# An antibody Fv against a bacterial thioesterase

The binder covers a lysine-rich patch on a thioesterase from Alphaproteobacteria, where two strands lie beside a short helix and neighboring loops.

Target: MGKKKYKITKDLIDPNNHVGEDKYYNIGLKALWQMNKDSGMDKIFLEENIAPVTFNSEIKFFKEIFKNEYIEVSIDIYSVPNDLKKWERIIKIYNHKNELSAQINSKGAFFNLETRKIQKPSKKIIDMFKETDYANY

Starting design: VH: EVQLVESGGGLVQPGGSLRLSCAASGFTLGENEISWVRQAPGKGLEWVASIHADAGDIDYADSVKGRFTISADTSKNTAYLQMNSLRAEDTAVYYCARVEMPSGAFALWGQGTLVTVSS VL: DIQMTQSPSSLSASVGDRVTITCRASQDIRSYLAWYQQKPGKAPKLLIYSASSLQSGVPSRFSGSGSGTDFTLTISSLQPEDFATYYCQQSWDEPYTFGQGTKVEIK

This is the structural model for those sequences.
């Protein structure tokens, strides 16, 4: 489980002074992109012309999050049994009281940008996933 | 039982350095945003710097950027303000305070420590 | 940076008076405004947060109102212990800034 903490700033706040419905997804993806950058996974994806592509996402909202909170995002990515070209991702967002405030469940696959086909990740990518705390391969 | 205590103030010459401490008790410092706020003699309040140690989040006022460094030692439950290249304008009582979530107000203050920068 | 301007800079009042202090923000801060009381040699004390919410342990003669750019602190009946300097502070956008202060003095 990978974890990142963020301050809730004014750009995330809707007219009702809560984190906007759409901003939960943005927060989750920012955390994922930062984890990929920190692990070097972003560079390997670029080198091999492969990208994770999301088919669908489901978001559940449990609690409001307010400006000036420090929140925590946790991320787990799973391989699909017997189908390494697909993945599933769980993003959880916790408020400053450590209460689950939103959960985003996503499903997708790896897409080769050169061939424009879905394919399984290389052994190098799988080995790098095993070195991360957020990809459970 | 919840408190902040500043220490390390004193008299220093211009260009000198001083390190302030802000010891927290009754709560975990690293889980909270801690700010330094200063007040020059007979003047108003000025925010100086903030840290949230667990998030790795640090901010400075423009007036102190490059001269002051805020840090924390979570194992000692203490925040620090390293002040370098001190100027007469930095003469103030320095408070540490905890930022309340979600209001962003300061409900918990230390008693302050006086820094005097004088030839 | 958001500038916070208080009015008046100082005032003289008697015990029992209704006192009103205003604070104007240079841009919309919604309700992210706090009021503090400070006595000589002491740390500031939070009175009002979120523009109108009374901090625990603060007497009910203190009240806050306003939103957007214009805010008011009211003391409904001034008491001897209320002679102090009062500050507003915004927490909408960093750096969090304070007003210049309003000194309330005995007449």
């Amino acid at each position: 489980m990978g974890k990142k903490k963020y301050k809730i700033t004014k750009d995330l706040i809707d007219p009702n002074n809560h984190v906007g419905e759409d901003k939960y997804y943005n927060i989750g993806l920012k955390a994922l992109w930062q984890m990929n950058k920190d692990s070097g996974m972003d560079k390997i994806f670029l080198e091999e012309n492969i990208a994770p592509v999301t088919f669908n996402s489901e978001i559940k909202f449990f609690k409001e999050i307010f400006k000036n909170e420090y929140i925590e995002v946790s991320i787990d990515i799973y391989s699909v049994p017997n189908d390494l070209k697909k993945w599933e991702r769980i993003i959880k967002i916790y408020n400053h009281k450590n209460e689950l405030s939103a959960q985003i469940n996503s499903k997708g696959a790896f897409f080769n940008l050169e061939t424009r086909k879905i394919q399984k990740p290389s052994k190098k990518i799988i080995d790098m996933f095993k070195e991360t705390d957020y990809a459970n391969y | 039982e919840v408190q902040l205590v500043e220490s390390g103030g004193g008299l220093v010459q211009p260009g000198g350095s001083l390190r302030l401490s802000c010891a927290a008790s009754g709560f975990t410092l690293g889980e909270n945003e801690i700010s330094w706020v200063r007040q020059a003699p007979g003047k108003g309040l000025e925010w100086v710097a903030s840290i949230h140690a667990d998030a790795g989040d640090i901010d400075y006022a423009d007036s102190v950027k490059g001269r002051f460094t805020i840090s924390a030692d979570t194992s000692k439950n203490t925040a620090y303000l390293q002040m370098n290249s001190l100027r007469a304008e930095d003469t103030a009582v320095y408070y540490c305070a905890r930022v309340e979530m979600p209001s962003g107000a300061f409900a918990l203050w230390g008693q302050g420590t006086l820094v005097t920068v004088s030839s | 940076d958001i500038q916070m301007t208080q009015s008046p800079s100082s005032l003289s009042a008697s015990v029992g008076d209704r006192v009103t202090i205003t604070c104007r923000a240079s841009q919309d801060i919604r309700s992210y405004l706090a009021w503090y009381q400070q006595k000589p040699g002491k740390a500031p004390k939070l009175l009002i947060y979120s523009a109108s919410s009374l901090q625990s342990g603060v007497p009910s003669r203190f009240s806050g109102s306003g939103s957007g750019t214009d805010f008011t602190l009211t003391i409904s009946s001034l008491q001897p212990e209320d002679f102090a300097t009062y500050y507003c502070q915004q927490s909408w956008d960093e750096p969090y800034t304070f007003g210049q202060g309003t000194k309330v003095e005995i007449k």

All structures and reported effects on binding come from computation, not experiment. Numbering is sequential along each chain; binder residues are marked VH or VL, and unmarked residues belong to the target.

The strands supply K5, K7, N68, E69 and Y70, the helix K10 and D11, and the loops T9, I13, N17, K67 and H96. VH initially gathers around Y70, while VL faces K10, N17 and K67. Each variant is made from, and compared with, the best so far, called the working design.

## The VH loops around Y70

The first variant is VH M101->Y + VL S91->T. The methionine packs against E69, Y70 and H96, and the serine's backbone hydrogen-bonds to K67 and N68. It ranks far worse. No reliable complex is predicted, so contacts cannot show whether either larger side chain is responsible.

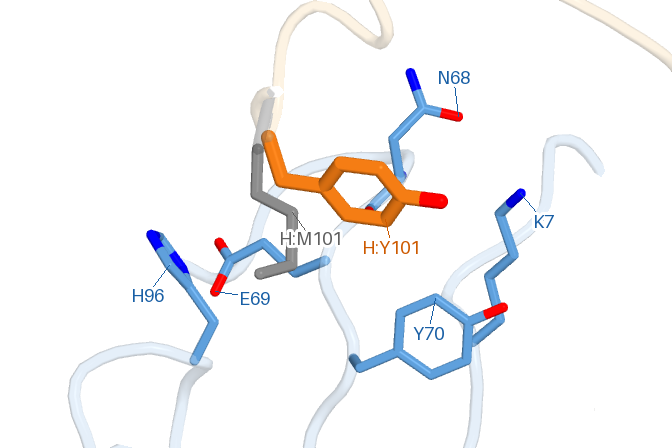
VH M101->Y, overlaid on the earlier pose near E69, Y70 and H96, with the old side chain gray, the new one orange and target residues blue. The close-ups each come from a single predicted structure, whose polar contacts are dashed; the text follows the consensus of the predictions, so the two can differ.

In VH D57->Y + VH M101->Q + VH P102->G, the aspartate being replaced hydrogen-bonds to Y70, the methionine lies against Y70 and its neighbors, and the proline touches F66 and bonds to N68 through its backbone. This variant outperforms the start in silico and becomes the working design. VH Y57 packs against K7 and Y70, VH Q101 hydrogen-bonds to the Y70 backbone, and VH G102 pairs backbone to backbone with N68. VL E94 also gains a salt bridge to K67. A broad ring, an amide and a more flexible loop may all contribute.

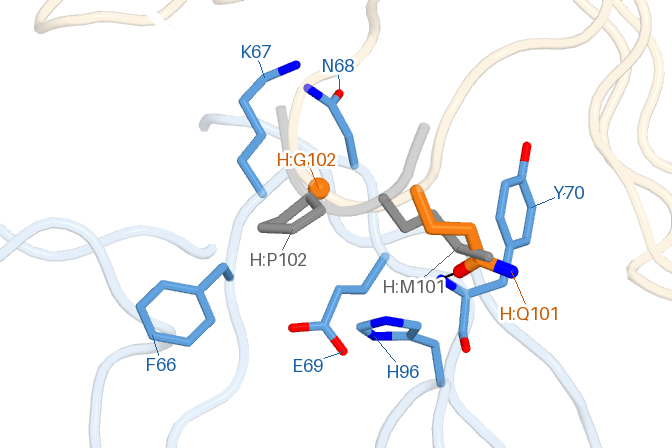
VH M101->Q + VH P102->G beside N68, Y70 and H96.

VH E33->Y + VH Y57->E + VL W92->Q replaces a glutamate bonded to K7 and Y70, the tyrosine covering those same residues, and a tryptophan resting against K10, I13 and K67. It is expected to be a much weaker binder. Its placement is uncertain, but giving up a salt bridge and two aromatic surfaces is plausibly costly.

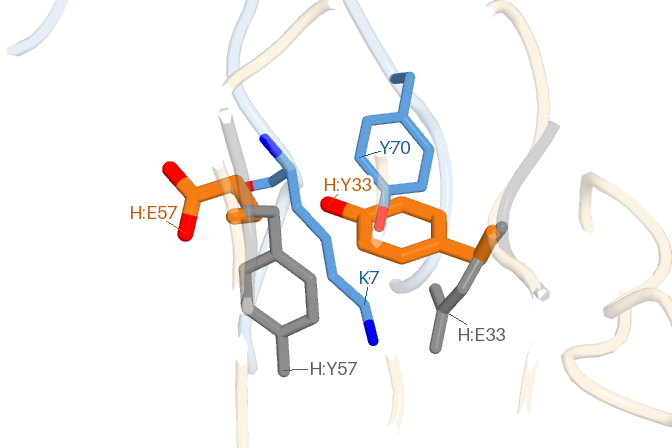
VH E33->Y + VH Y57->E, overlaid on the earlier pose near K7 and Y70.

## CDR-L3 beside K67 and N68

VL S91->R + VL Y96->R alters the serine whose backbone holds K67 and N68, and a tyrosine that hydrogen-bonds to K7 and N68. The pair is expected to hurt greatly, leaving no dependable pose. Arginines may be both crowded and repelled among these lysines.

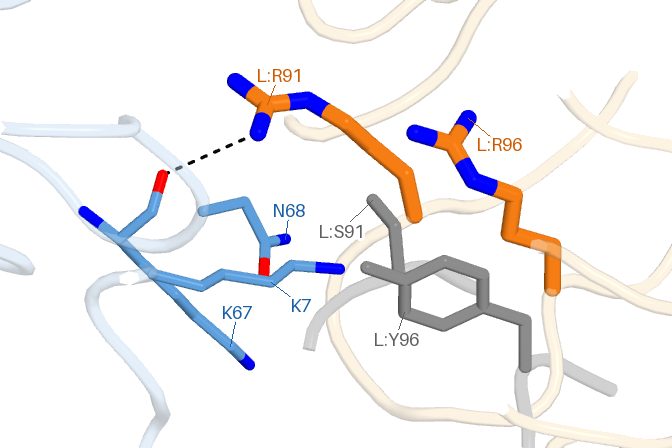
VL S91->R + VL Y96->R near K7, K67 and N68.

Next comes VH S103->D + VL S91->Q + VL E94->R. VH S103 only grazes N68, VL S91 bonds to K67 and N68, and VL E94 forms salt bridges with K7 and K67. The variant ranks worse. VH D103 remains peripheral, VL Q91 holds only K67, and VL R94 finds no steady partner. VH G102 and VL Y96 also lose bonding to N68. Charge reversal is a likely contributor.

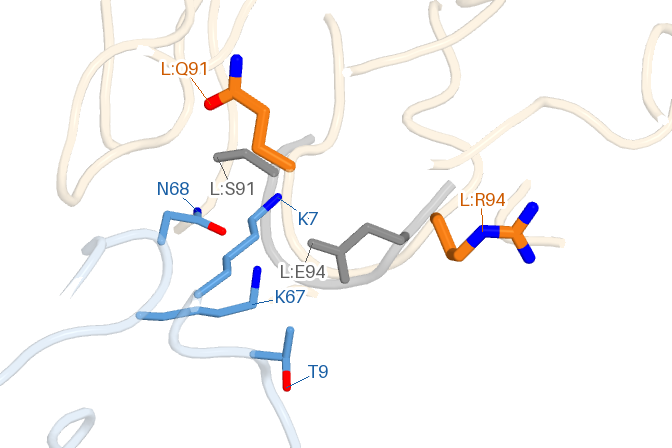
VL S91->Q + VL E94->R near K7, T9, K67 and N68.

VH G104->S + VL S91->P changes a glycine at the fringe of N68 along with the same VL serine. The ranking is about level, and the working design stays. VH S104 adds little, while VL P91 keeps a backbone bond to N68. VH Q101 and VH G102 lose their hydrogen bonds, but new ones to K7, P15 and N17 may compensate.

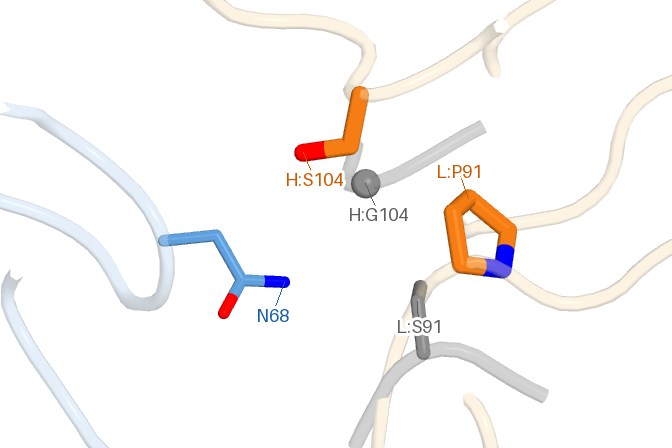
VL S91->P + VH G104->S around N68.

## The rim, from H96 to K10 and N17

VH Q101->Y + VL R30->N + VL D93->N replaces the glutamine against Y70 and H96, an arginine hydrogen-bonded to N17, and an aspartate paired with K10. It underperforms badly in silico. The prediction settles on no clear complex, perhaps because polar contacts are disturbed at widely separated points.

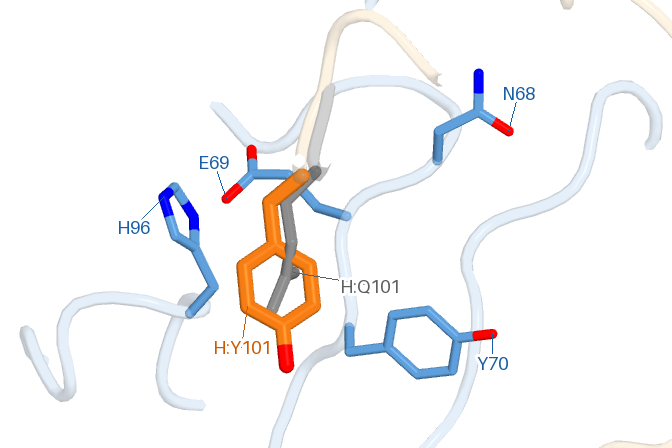
VH Q101->Y near N68, E69, Y70 and H96.

VL E94->D + VL P95->L shortens the acid that bridges K7 and K67 and replaces a proline with no steady target contact. The variant is expected to be a stronger binder and becomes the working design. VL D94 keeps the K67 salt bridge, packs against T9 and hydrogen-bonds to the K10 backbone. These gains apparently outweigh its nearness to the like-charged D11 and lost contacts, including the K7 bridge and the VL Y96 bond to N68. VL L95 makes no lasting contact, though it could help by reshaping the loop.

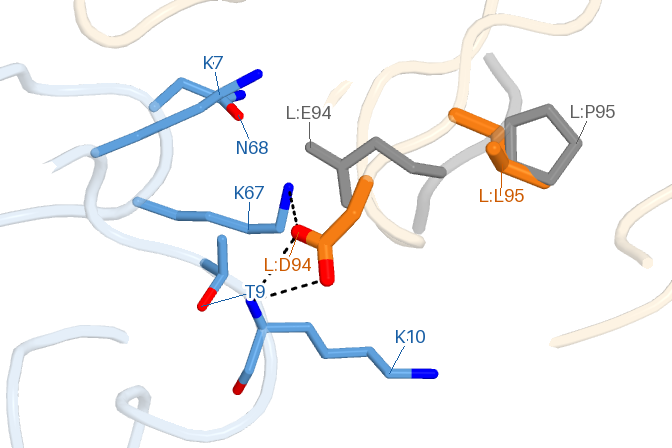
VL E94->D + VL P95->L near K7, T9, K10 and K67.

With VH Y57->H + VH Q101->M, the changes fall on the ring covering K7 and Y70 and the amide bonded to the Y70 backbone. This ranks worse. VH H57 touches only K7, and VH M101 packs against Y70 and H96 without the hydrogen bond. VL D94 also swings from T9 and K67 toward K7. A looser hold on Y70 is a reasonable explanation.

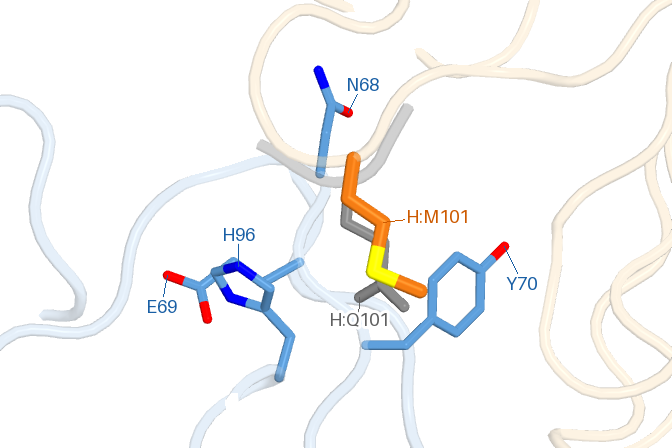
VH Q101->M beside E69, Y70 and H96.

VL R30->Q + VL D94->H changes the arginine at N17 and the aspartate among T9, K10 and K67. A much weaker binder is expected, with no trustworthy pose. Histidine probably cannot replace an acid beside lysine, although the arginine's loss may matter too.

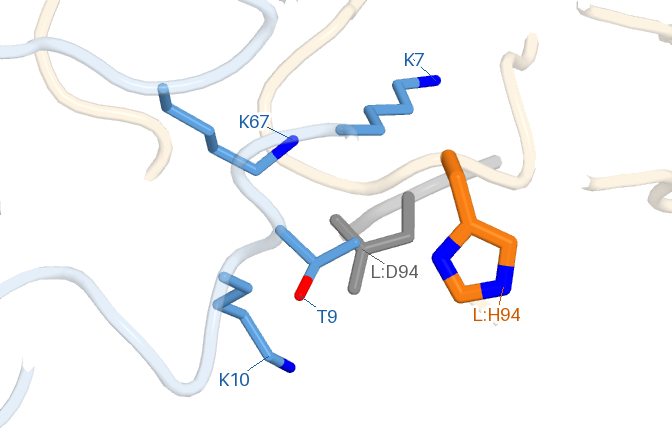
VL D94->H, overlaid on the earlier pose near T9, K10 and K67.

## The center, from K67 to Y70

In VH G104->R + VL Y32->W + VL S91->D, the original glycine scarcely reaches N68, the tyrosine packs against K67, and the serine's backbone bonds to both. The variant ranks far worse. VH R104 now packs against N68, VL D91 hydrogen-bonds to it, and VL W32 still covers K67, but VH G102 loses its bonds to N68. The added bulk may push CDR-H3 out of place.

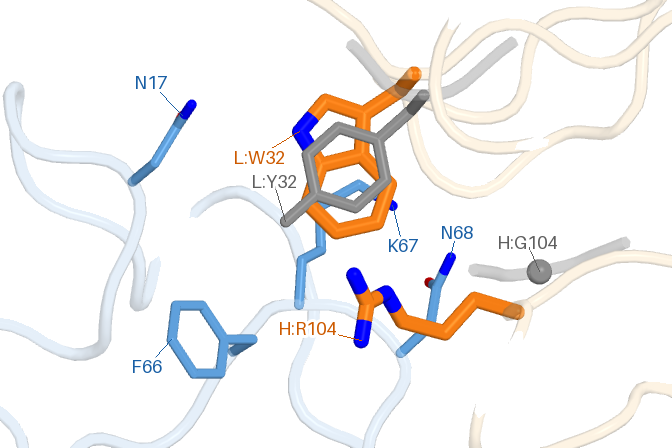
VL Y32->W + VH G104->R near N17, F66, K67 and N68.

VH E33->Y + VH H52->Y + VH Y57->S alters three residues that pack against Y70, with the glutamate and tyrosine also contacting K7. These changes are expected to hurt severely. No convincing complex emerges, suggesting that rings placed elsewhere do not replace the original arrangement and its salt bridge.

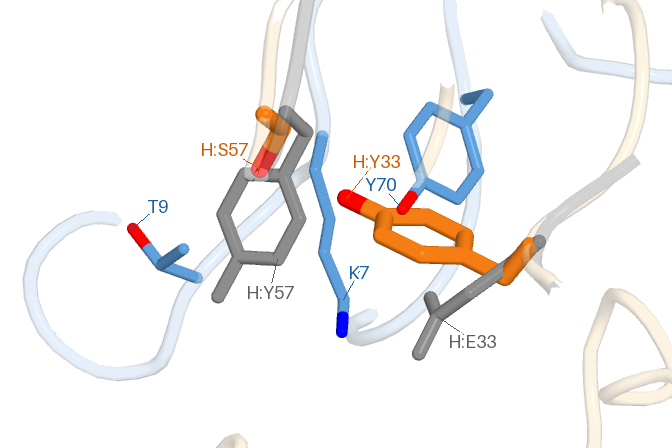
VH E33->Y + VH Y57->S, overlaid on the earlier pose near K7, T9 and Y70.

VH D54->G + VH Q101->Y changes an aspartate that now only brushes K5 and the glutamine against Y70 and H96. It underperforms by a wide margin in silico. The binder shifts: VH G54 remains marginal, and VH Y101 touches H96 but not Y70. Every variant with this tyrosine fares badly, suggesting a poor fit, though it is never tested alone.

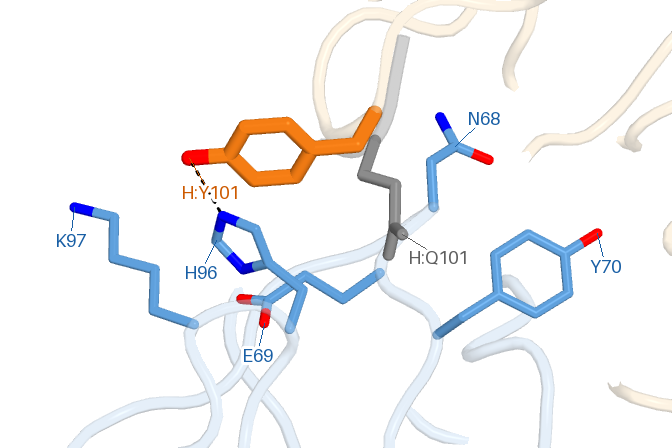
VH Q101->Y near E69, Y70, H96 and K97.

VH H52->F + VL W92->Q + VL D94->Q replaces the histidine on Y70, the tryptophan across K10, I13 and K67, and the aspartate paired with K67. The result ranks far worse and cannot be placed reliably. The glutamines supply neither a broad ring nor a negative charge, which may explain the decline.

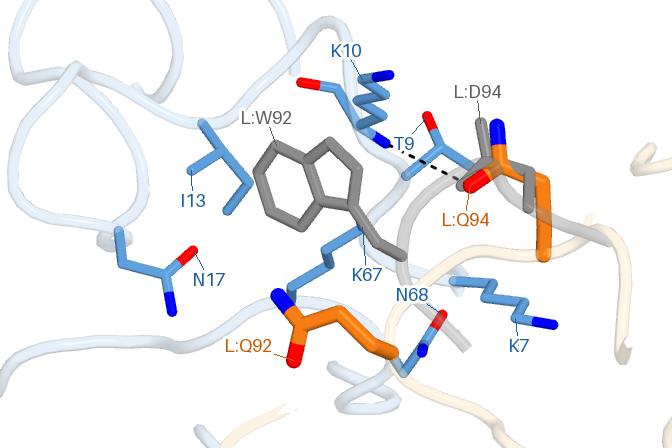
VL D94->Q + VL W92->Q near T9, K10, I13 and K67.

## The CDR-H3 tip at N68

VH G102->F + VL Y32->R changes the glycine whose backbone pairs with N68 and the tyrosine against K67. It is expected to be a far weaker binder, and its pose is unresolved. Phenylalanine may disturb the loop, while arginine brings a like charge toward K67.

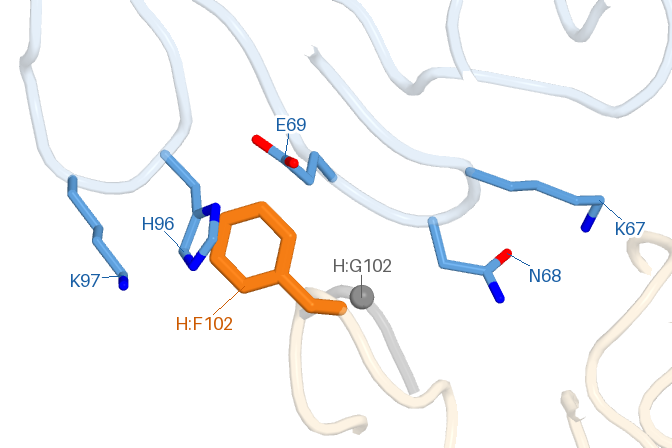
VH G102->F, overlaid on the earlier pose near K67, N68 and H96.

VH G102->L + VL D94->G replaces the same glycine and the aspartate contacting T9, K10 and K67. This variant underperforms heavily in silico. Without a credible complex, the effect of the greasy leucine cannot be separated from the loss of the acid.

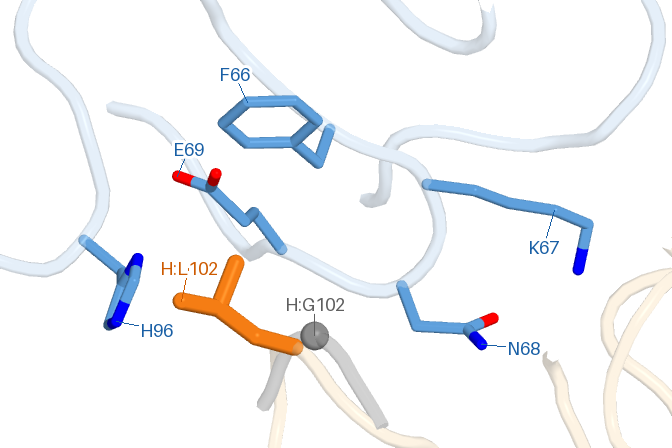
VH G102->L, overlaid on the earlier pose near F66, N68 and H96.

VH G102->H + VL Y32->T again changes the residues at N68 and K67. It ranks about the same, so the working design is retained. VH H102 packs against H96, VL T32 makes only slight contact, and VL S91 gains a hydrogen bond to N68. These gains may offset the lost bonds from VH G102 and VH Q101. Size alone therefore seems not to explain the phenylalanine and leucine results.

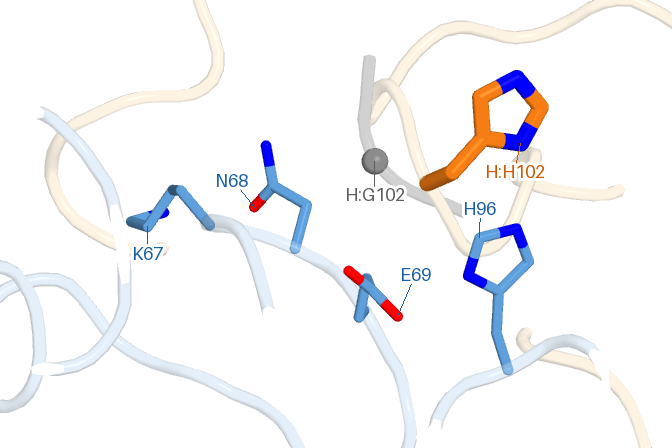
VH G102->H near K67, N68, E69 and H96.

## What the target wants

The best design carries VH D57->Y + VH M101->Q + VH P102->G + VL E94->D + VL P95->L. It ranks far better than the start, and its interface is predicted with confidence.

Final design: VH: EVQLVESGGGLVQPGGSLRLSCAASGFTLGENEISWVRQAPGKGLEWVASIHADAGYIDYADSVKGRFTISADTSKNTAYLQMNSLRAEDTAVYYCARVEQGSGAFALWGQGTLVTVSS VL: DIQMTQSPSSLSASVGDRVTITCRASQDIRSYLAWYQQKPGKAPKLLIYSASSLQSGVPSRFSGSGSGTDFTLTISSLQPEDFATYYCQQSWDDLYTFGQGTKVEIK

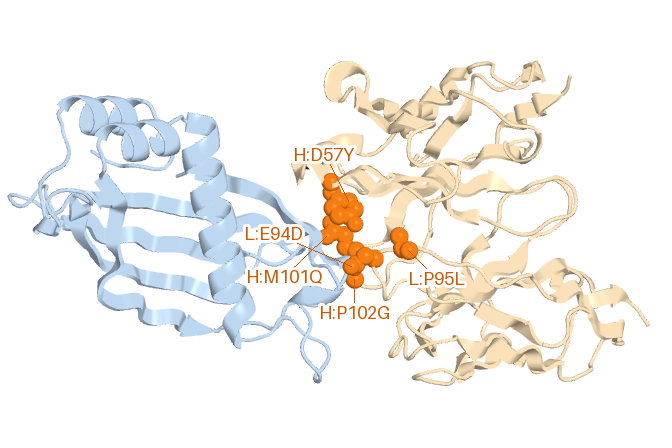
The final complex, with the target pale blue, the binder pale orange and side chains that differ from the start as orange spheres.

Because the changes come in groups, individual preferences remain inferences. Around K7 and Y70, the predictions favor an acid at VH 33, histidine at VH 52 and tyrosine at VH 57. In CDR-H3 they favor glutamine at VH 101, reaching the Y70 backbone, and glycine at VH 102, pairing with N68, although histidine is tolerated there alongside VL T32.

On the VL side, they favor tryptophan at VL 92 across K10, I13 and K67, and a short acid at VL 94, accompanied by VL L95. VL R30 at N17, VL Y96 at K7 and the backbone of a compact residue at VL 91 complete the interface.

The predictions argue against new positive charges facing the lysines, removal of the acids at VH 33 and VL 94, tyrosine at VH 101, phenylalanine or leucine at VH 102, and crowding around N68.